# A nanobody interface on a plant cysteine proteinase inhibitor

The target, a cysteine proteinase inhibitor from a flowering plant: MASGGWQPIVAAENDKEVEDIGKFAVEEHNKEANAGLSFVRVVGGRTQVVAGVNYDLTISARDTAGVTGTYEARVWVKAWENFKKLTSFKRLY

The starting binder, a 125-residue nanobody: QVQLQESGGGLVQPGGSLRLSCAASGLTSRIFAMGWFRQAPGKEREFVAMIIWSSGETDYADSVKGRFTISRDNGKNTVYLQMDSLKPEDTAVYYCAAYLRRSNLNVPSLGNASWGQGTQVTVSS

Backbone model:
């Protein structure tokens, strides 16, 4: 039930709330996939209005071998319920 | 900054109905979502219902689904809560909340809402 298009996040790499959502995505992925990624930074992202906000973030993270990769994560957020859910996580590069 | 004014609270018998209203003034052009929370004595404030301003999409707490209906009138910057089939456990102060878009991002901050003063709803047999 999407309601509107995606809009870019201006200066996403400098936004503390966006950074916190990126960290949440890596932590949740690690739990779900038994992975050991270490969050590095948010590279960029976009938002979409739904029943809440969908964040589509490009994230830099380091694997257990110390290799930095680029990942795409989607997180659904409802501020009024203190709710975040990782809805997809995949490696891009 | 928005100011929020609730109305419509009162005393009603179980099974009865009430309609709450909340009018917003101030920076209303930045409203992302408006809705309702409630707080019973000795309990924490809990989410009741929310409506996304641009789309009219709604979200409800499980405890009120099927009994409460949230709606909006964008032209009046007003949100409504129709409460049917009221139960004693619905007794609480009902607070209007508005989530505003951040000036540098087209989404609200987490945990930052504007609040009304509250309106008492009492359901008593």
């Amino acid at each position: 039930m999407a309601s509107g298009g995606w809009q870019p996040i201006v200066a996403a790499e400098n936004d503390k709330e966006v950074e916190d959502i990126g960290k949440f995505a890596v932590e949740e992925h690690n739990k779900e996939a038994n992975a050991g990624l270490s969050f590095v930074r948010v590279v960029g992202g976009r938002t979409q209005v739904v029943a809440g906000v969908n964040y589509d973030l490009t994230i830099s993270a380091r694997d257990t071998a110390g290799v930095t990769g680029t990942y795409e994560a989607r997180v659904w957020v409802k501020a009024w319920e203190n709710f975040k859910k990782l809805t997809s996580f995949k490696r891009l590069y | 900054q928005v100011q929020l004014q609730e109305s419509g609270g009162g005393l009603v018998q179980p099974g009865g109905s009430l309609r709450l209203s909340c009018a917003a003034s101030g920076l209303t052009s930045r409203i992302f979502a408006m809705g309702w929370f409630r707080q019973a004595p000795g309990k924490e404030r809990e989410f009741v219902a929310m409506i996304i301003w641009s789309s009219g999409e709604t979200d409800y707490a499980d405890s009120v689904k099927g009994r409460f209906t949230i709606s909006r009138d964008n032209g009046k910057n007003t949100v409504y809560l129709q409460m049917d089939s009221l139960k004693p456990e619905d007794t609480a102060v009902y607070y209007c909340a508005a989530y505003l878009r951040r000036s540098n991002l087209n989404v609200p901050s987490l945990g930052n809402a504007s609040w009304g003063q509250g309106t008492q709803v009492t359901v008593s047999s």

The site comprised the target's N-terminal stretch, the acidic Asp15 and Glu17, a strand-and-loop segment from Thr47 to Val53, and the region around Trp80. Binder residues from the framework and all three complementarity-determining regions (CDRs) surrounded Trp80, while CDR3 also reached the acidic pair. Numbering runs sequentially along each chain rather than following an antibody scheme.

All structures and binding outcomes here were computed from modelled complexes, and none was measured. Each candidate was built on the running best, initially the starting binder, and compared with it.

## Around the target's Trp80

The first candidate combined A33I, M50F and E57Y, and its predicted binding strength was far lower than for the running best. The binder's Ala33 and Met50 had rested against the target's Trp80, and Glu57 against the target's Val50. The variant could not be placed reliably on the target. Bulkier side chains may have crowded Trp80, but no single change could be blamed.

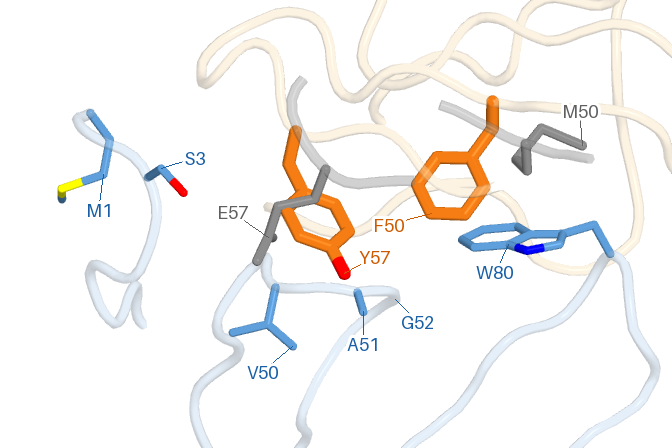
E57Y and M50F near the target's Val50, Ala51 and Trp80, with old side chains in gray, new ones in orange and target residues in blue. Only one of the repeated predictions is pictured each time, with dashes for its possible hydrogen bonds; the text follows the consensus of the predictions, so the two can differ.

The predicted effect of L110P on binding was detrimental. In CDR3, Leu110 had made a backbone hydrogen bond to the target's Glu17 and lain against its Val77 and Ala79. Proline kept only the Ala79 contact. It has no backbone NH to donate and a shorter reach than leucine, which probably accounted for the losses.

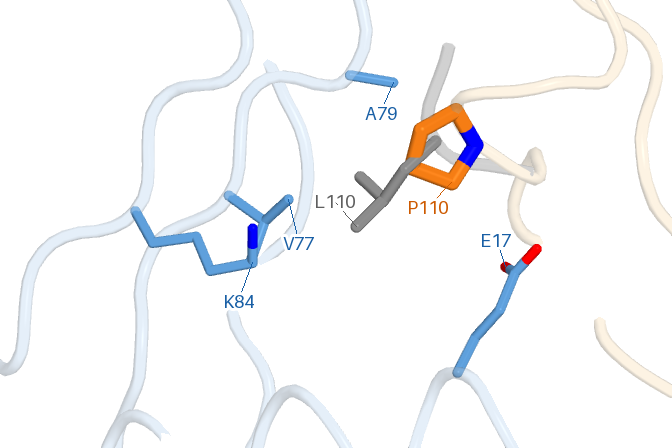
L110P beside the target's Glu17, Val77 and Ala79.

The E57R variant, modelled with the target, seemed about as strong a binder as the running best and was not kept. Arginine at this CDR2 position leaned on the target's Val50, as glutamate had. Tolerance of a reversed charge suggested that the contact relied on the hydrocarbon stem both side chains share.

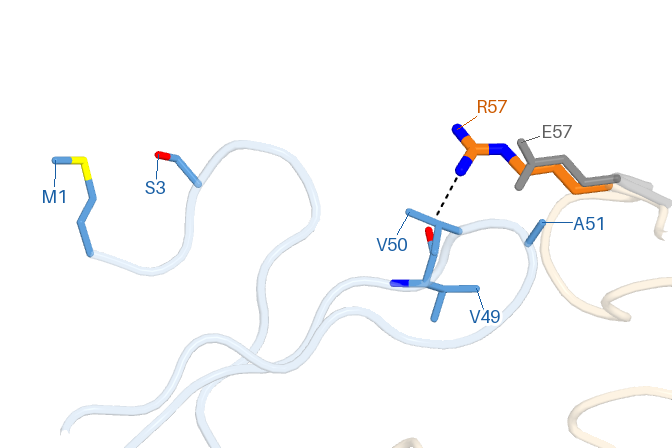
E57R near the target's Ser3, Val50 and Ala51.

Next came Y99F in CDR3, and the computed outcome was a decline in binding. Both rings sat against the target's Ala79 and Trp80, so the contacts did not explain the result. The tyrosine hydroxyl, the only chemical difference, apparently contributed something.

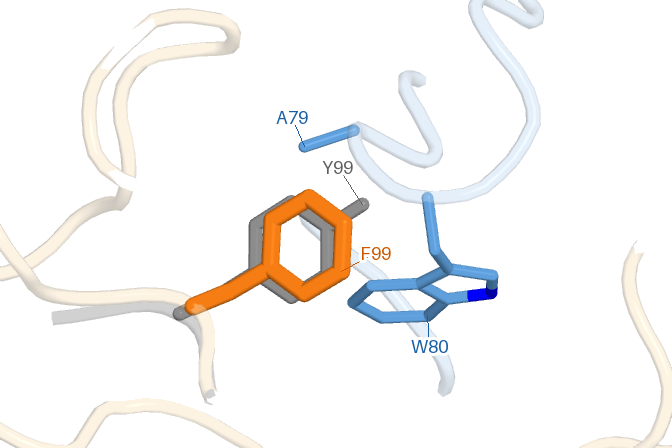
Y99F beside the target's Ala79 and Trp80.

With I52L in CDR2, predicted binding strength was lower than for the running best. Leucine still met the target's Trp80. Isoleucine branches closer to the backbone and may have fitted better, although the contacts showed no difference.

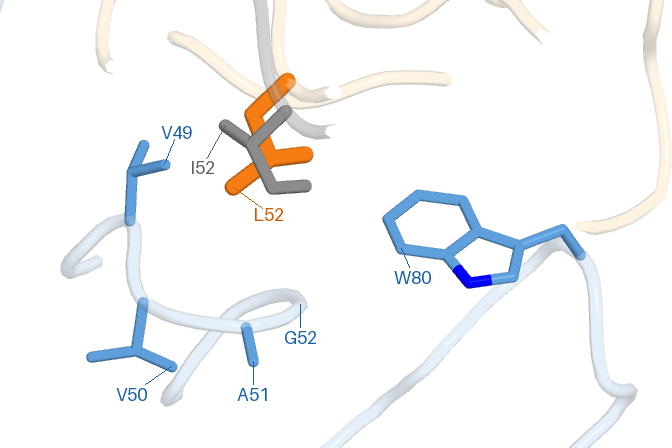
I52L near the target's Val49, Val50 and Trp80.

## The target's Val49 loop and Lys78

Together, F32V, E57V and S109K had a strongly detrimental predicted effect. In CDR1, Phe32 had spanned the target's Val49, Val53 and Trp80, whereas valine reached only Val49. The binder's Val57 met the target's Ala51 instead of Val50, and Lys109 only grazed Glu17, to which serine had hydrogen-bonded. The binder's Tyr99 also lost the target's Ala79. Reduced hydrophobic cover was a plausible cause, but the changes were not separated.

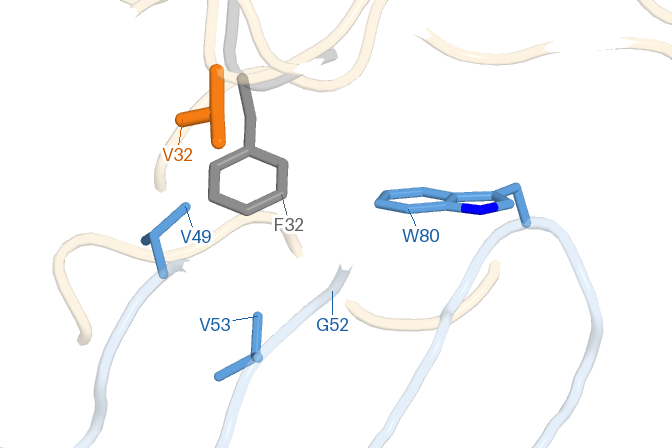
F32V facing the target's Val49, Val53 and Trp80.

In the modelled complex, the D59S variant seemed a weaker binder. Asp59 in CDR2 had formed a salt bridge with the target's Lys78 and a hydrogen bond to Trp80, despite lying near the like-charged Glu81. Serine scarcely reached any of them, and the binder's Tyr99 again lost its contact with Ala79. The small side chain seemed to give up interactions without supplying replacements.

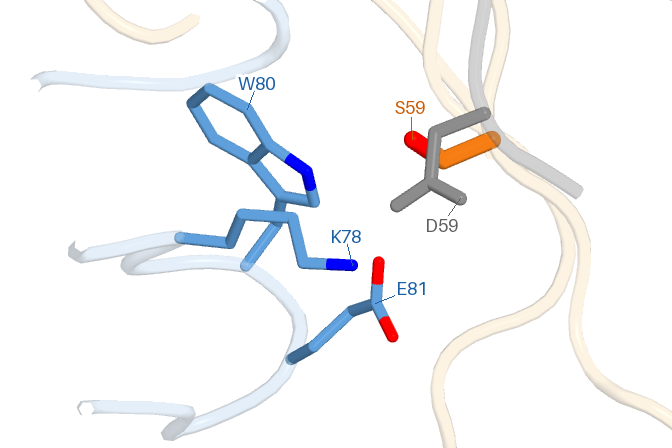
D59S near the target's Lys78, Trp80 and Glu81.

The next candidate carried I52T, D59R and Y99H, and the predicted outcome was a steep decline. All three original residues had touched the target's Trp80, and the variant had no dependable binding pose. Threonine and histidine made the indole's surroundings more polar, while arginine could have repelled the target's Lys78. Any of these might have contributed.

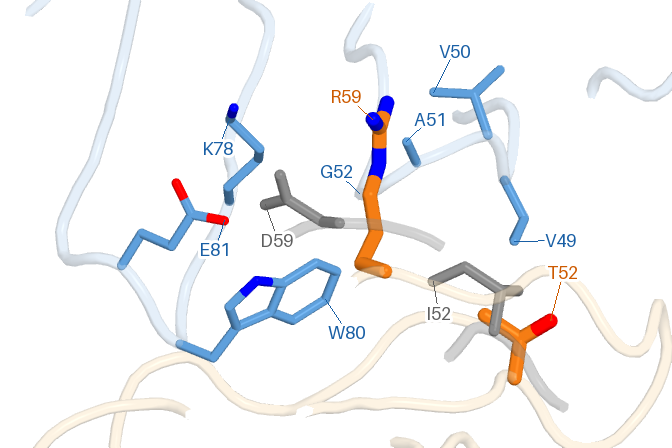
D59R and I52T near the target's Val50, Lys78, Trp80 and Glu81.

Predicted binding strength for the F32Y, E57D and N104R variant was lower than for the running best. Tyr32 retained phenylalanine's partners, but the shorter Asp57 only brushed the target's Val50 and Ala51. Arg104 found no steady partner, where asparagine had grazed the target's Asp15. CDR3 contacts also shifted: the binder's Pro108 took over the target's Thr47 and Val53 from Val107, Leu110 gained the target's Tyr55, and Leu105 left its Ile9. The new contacts evidently did not compensate.

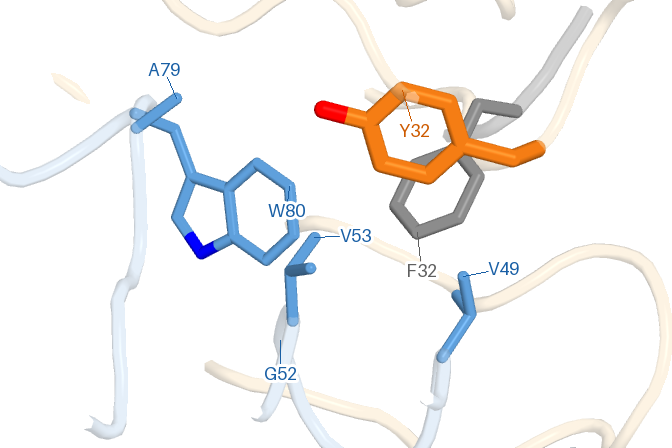
F32Y near the target's Val49, Val53, Ala79 and Trp80.

## The acidic patch and neighboring hydrophobic surfaces

The computed effect of R102I on binding was detrimental. Arg102 in CDR3 had formed salt bridges with the target's Asp15 and Glu17, while isoleucine made no lasting contact. A short, nonpolar side chain has little to offer carboxylates, so lost charge pairing was the likely cause.

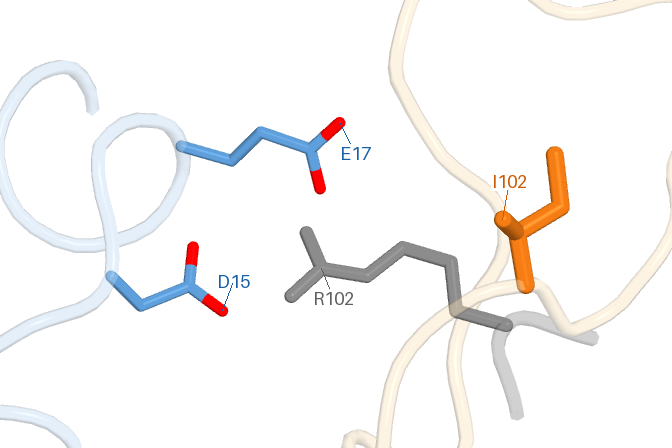
R102I opposite the target's Asp15 and Glu17.

A variant bearing I52L, L105W and P108Y seemed a far weaker binder when modelled. The binder's Ile52 had contacted the target's Trp80 and Leu105 its Ile9, while Pro108 had lightly touched Glu17 and Val53. No trustworthy pose emerged. I52L alone had cost less, suggesting that one or both of the large CDR3 rings added to the penalty.

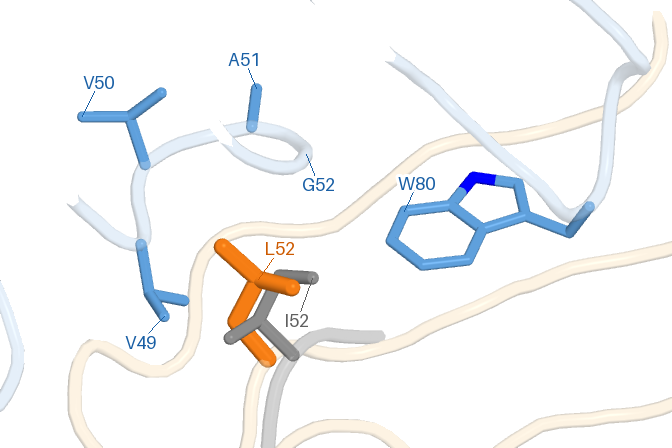
I52L beside the target's Val49, Val50, Gly52 and Trp80.

F32Y was then made alone, and the predicted outcome was a decline. Tyrosine held the target's Val49 and Val53 but this time lost Trp80. As in the earlier F32Y candidate, the binder's Leu105 parted from the target's Ile9. A hydroxyl may have been awkward to accommodate on this nonpolar surface.

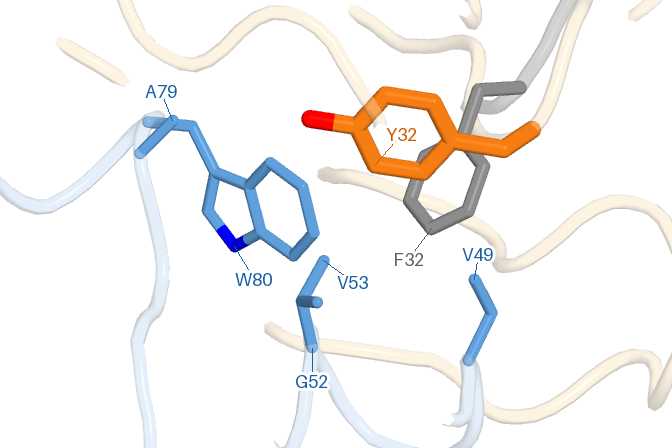
F32Y alone, near the target's Val49, Val53 and Trp80.

For S109G in CDR3, predicted binding strength was roughly level with the running best, which stayed in place. Glycine gave up serine's hydrogen bond to the target's Glu17 and only skimmed Glu17 and Ala79. Meanwhile, the binder's Asn106 gained contact with the target's Met1. Either the hydrogen bond was worth little or the new contact offset its loss.

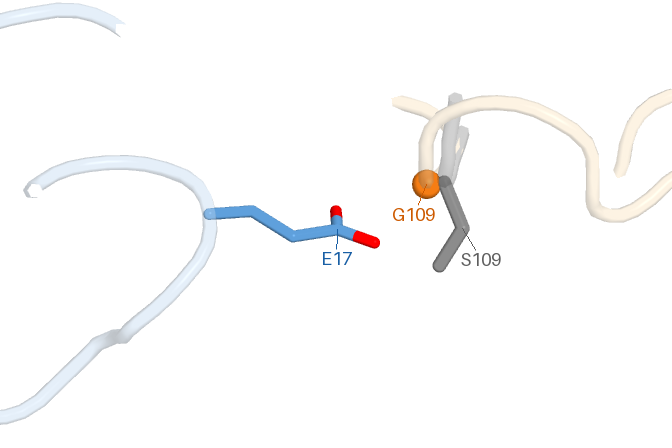
S109G beside the target's Glu17.

The combined effect of A33M, N106Y and S109M was predicted to be severely detrimental. The binder's Ala33 had adjoined the target's Trp80, Asn106 had grazed Gln7, and Ser109 had bonded to Glu17. With all three enlarged, the model could not settle on a pose. Both candidates that enlarged Ala33 ended this way, hinting at limited room, though neither isolated that change.

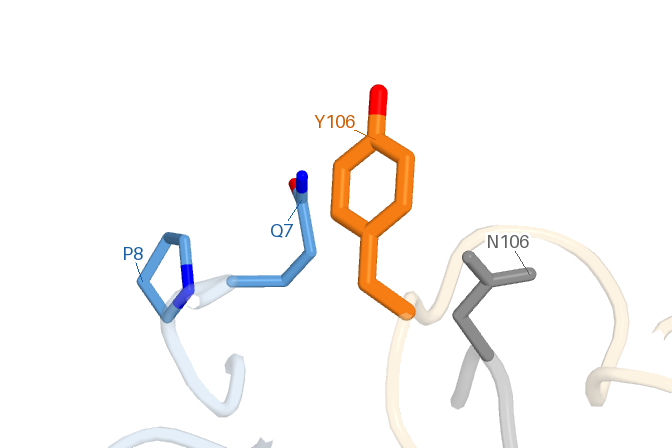
N106Y near the target's Gln7 and Pro8.

## The CDR2 and CDR3 loops

The S55L variant, modelled with the target, seemed a stronger binder and became the running best. Ser55 in CDR2 had hardly touched the target's Ser3. Leucine nestled against the target's Ala2, Ser3, Val49 and Val50, bridging the N terminus and the valine-bearing loop. The binder's Glu57 also gained a hydrogen bond to the target's Ala2 backbone and packing against Ala2 and Ala51. The larger nonpolar side chain probably filled unused space and steadied the N terminus.

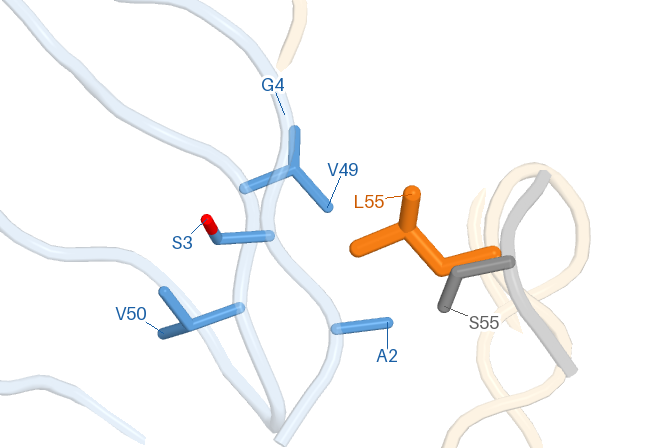
S55L among the target's Ala2, Ser3, Val49 and Val50.

D59M was added to that design, and the predicted outcome was an improvement, so it too was carried forward. Methionine surrendered aspartate's salt bridge to the target's Lys78 and hydrogen bond to Trp80, and instead lay against Ala51 and Trp80. It also removed the negative charge near the target's Glu81. Serine had removed that charge too, yet fared worse in the starting background, so methionine's nonpolar reach probably made the difference.

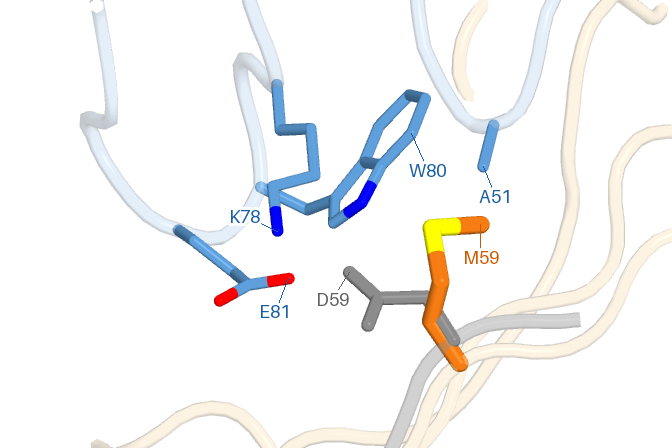
D59M near the target's Ala51, Lys78, Trp80 and Glu81.

With S103P, L105M and G111K added in CDR3, predicted binding strength was higher than for the running best, and all three were kept. Position 103 had no steady target contact before or after. Met105 rested on the target's Ile9, as leucine had, and Lys111 just reached Glu17, where glycine had made no steady contact. Proline may have stiffened the loop and lysine may have complemented the acidic patch, but the contacts neither explained the gain nor assigned it to one change.

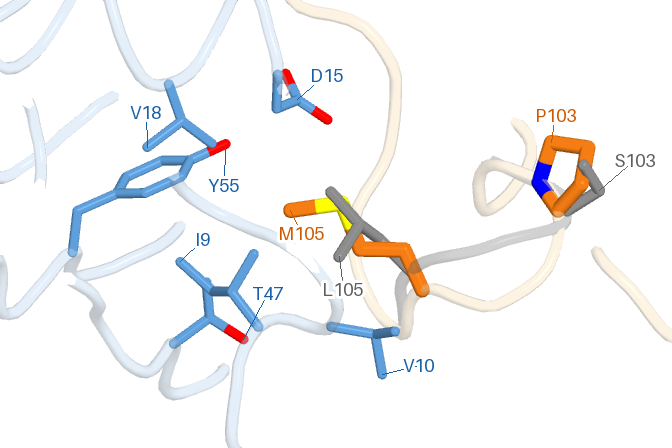
L105M and S103P near the target's Ile9, Asp15 and Val18.

## What the target asks of a binder

The best design carried S55L, D59M, S103P, L105M and G111K, and was predicted to bind far better than the start, with a confidently modelled interface.

Its sequence: QVQLQESGGGLVQPGGSLRLSCAASGLTSRIFAMGWFRQAPGKEREFVAMIIWSLGETMYADSVKGRFTISRDNGKNTVYLQMDSLKPEDTAVYYCAAYLRRPNMNVPSLKNASWGQGTQVTVSS

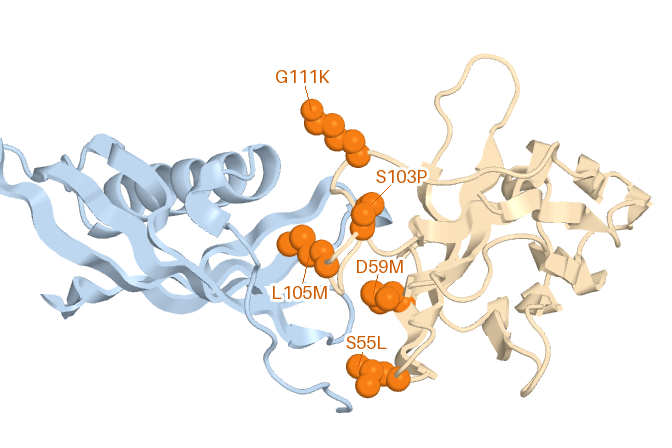
The whole final complex, with the target in pale blue, the binder in pale orange and the changed side chains as orange spheres.

The predictions favored a close-fitting, largely nonpolar enclosure for the target's Trp80, built from the binder's Phe32, Ala33, Phe37, Phe47, Met50, Ile52, Met59 and Tyr99. Even conservative changes at 32, 52 and 99 were unfavorable. In CDR2, the models preferred hydrophobic reach: Leu55 joined the target's N terminus to Val49 and Val50, and Met59 ultimately spanned its Ala51, Lys78 and Trp80.

In CDR3, the predictions favored positively charged Arg102 opposite the target's Asp15 and Glu17, and Leu110 with its backbone hydrogen bond to Glu17. The binder's Met105 and Val107 supplied nonpolar cover for the target's Ile9, Thr47 and Val53. Positions 57 and 109 had some latitude, tolerating arginine and glycine respectively in the starting design.

The predictions argued against serine at 59, isoleucine at 102 and proline at 110, and against combinations that added bulk or polarity around Trp80 or placed large rings in CDR3.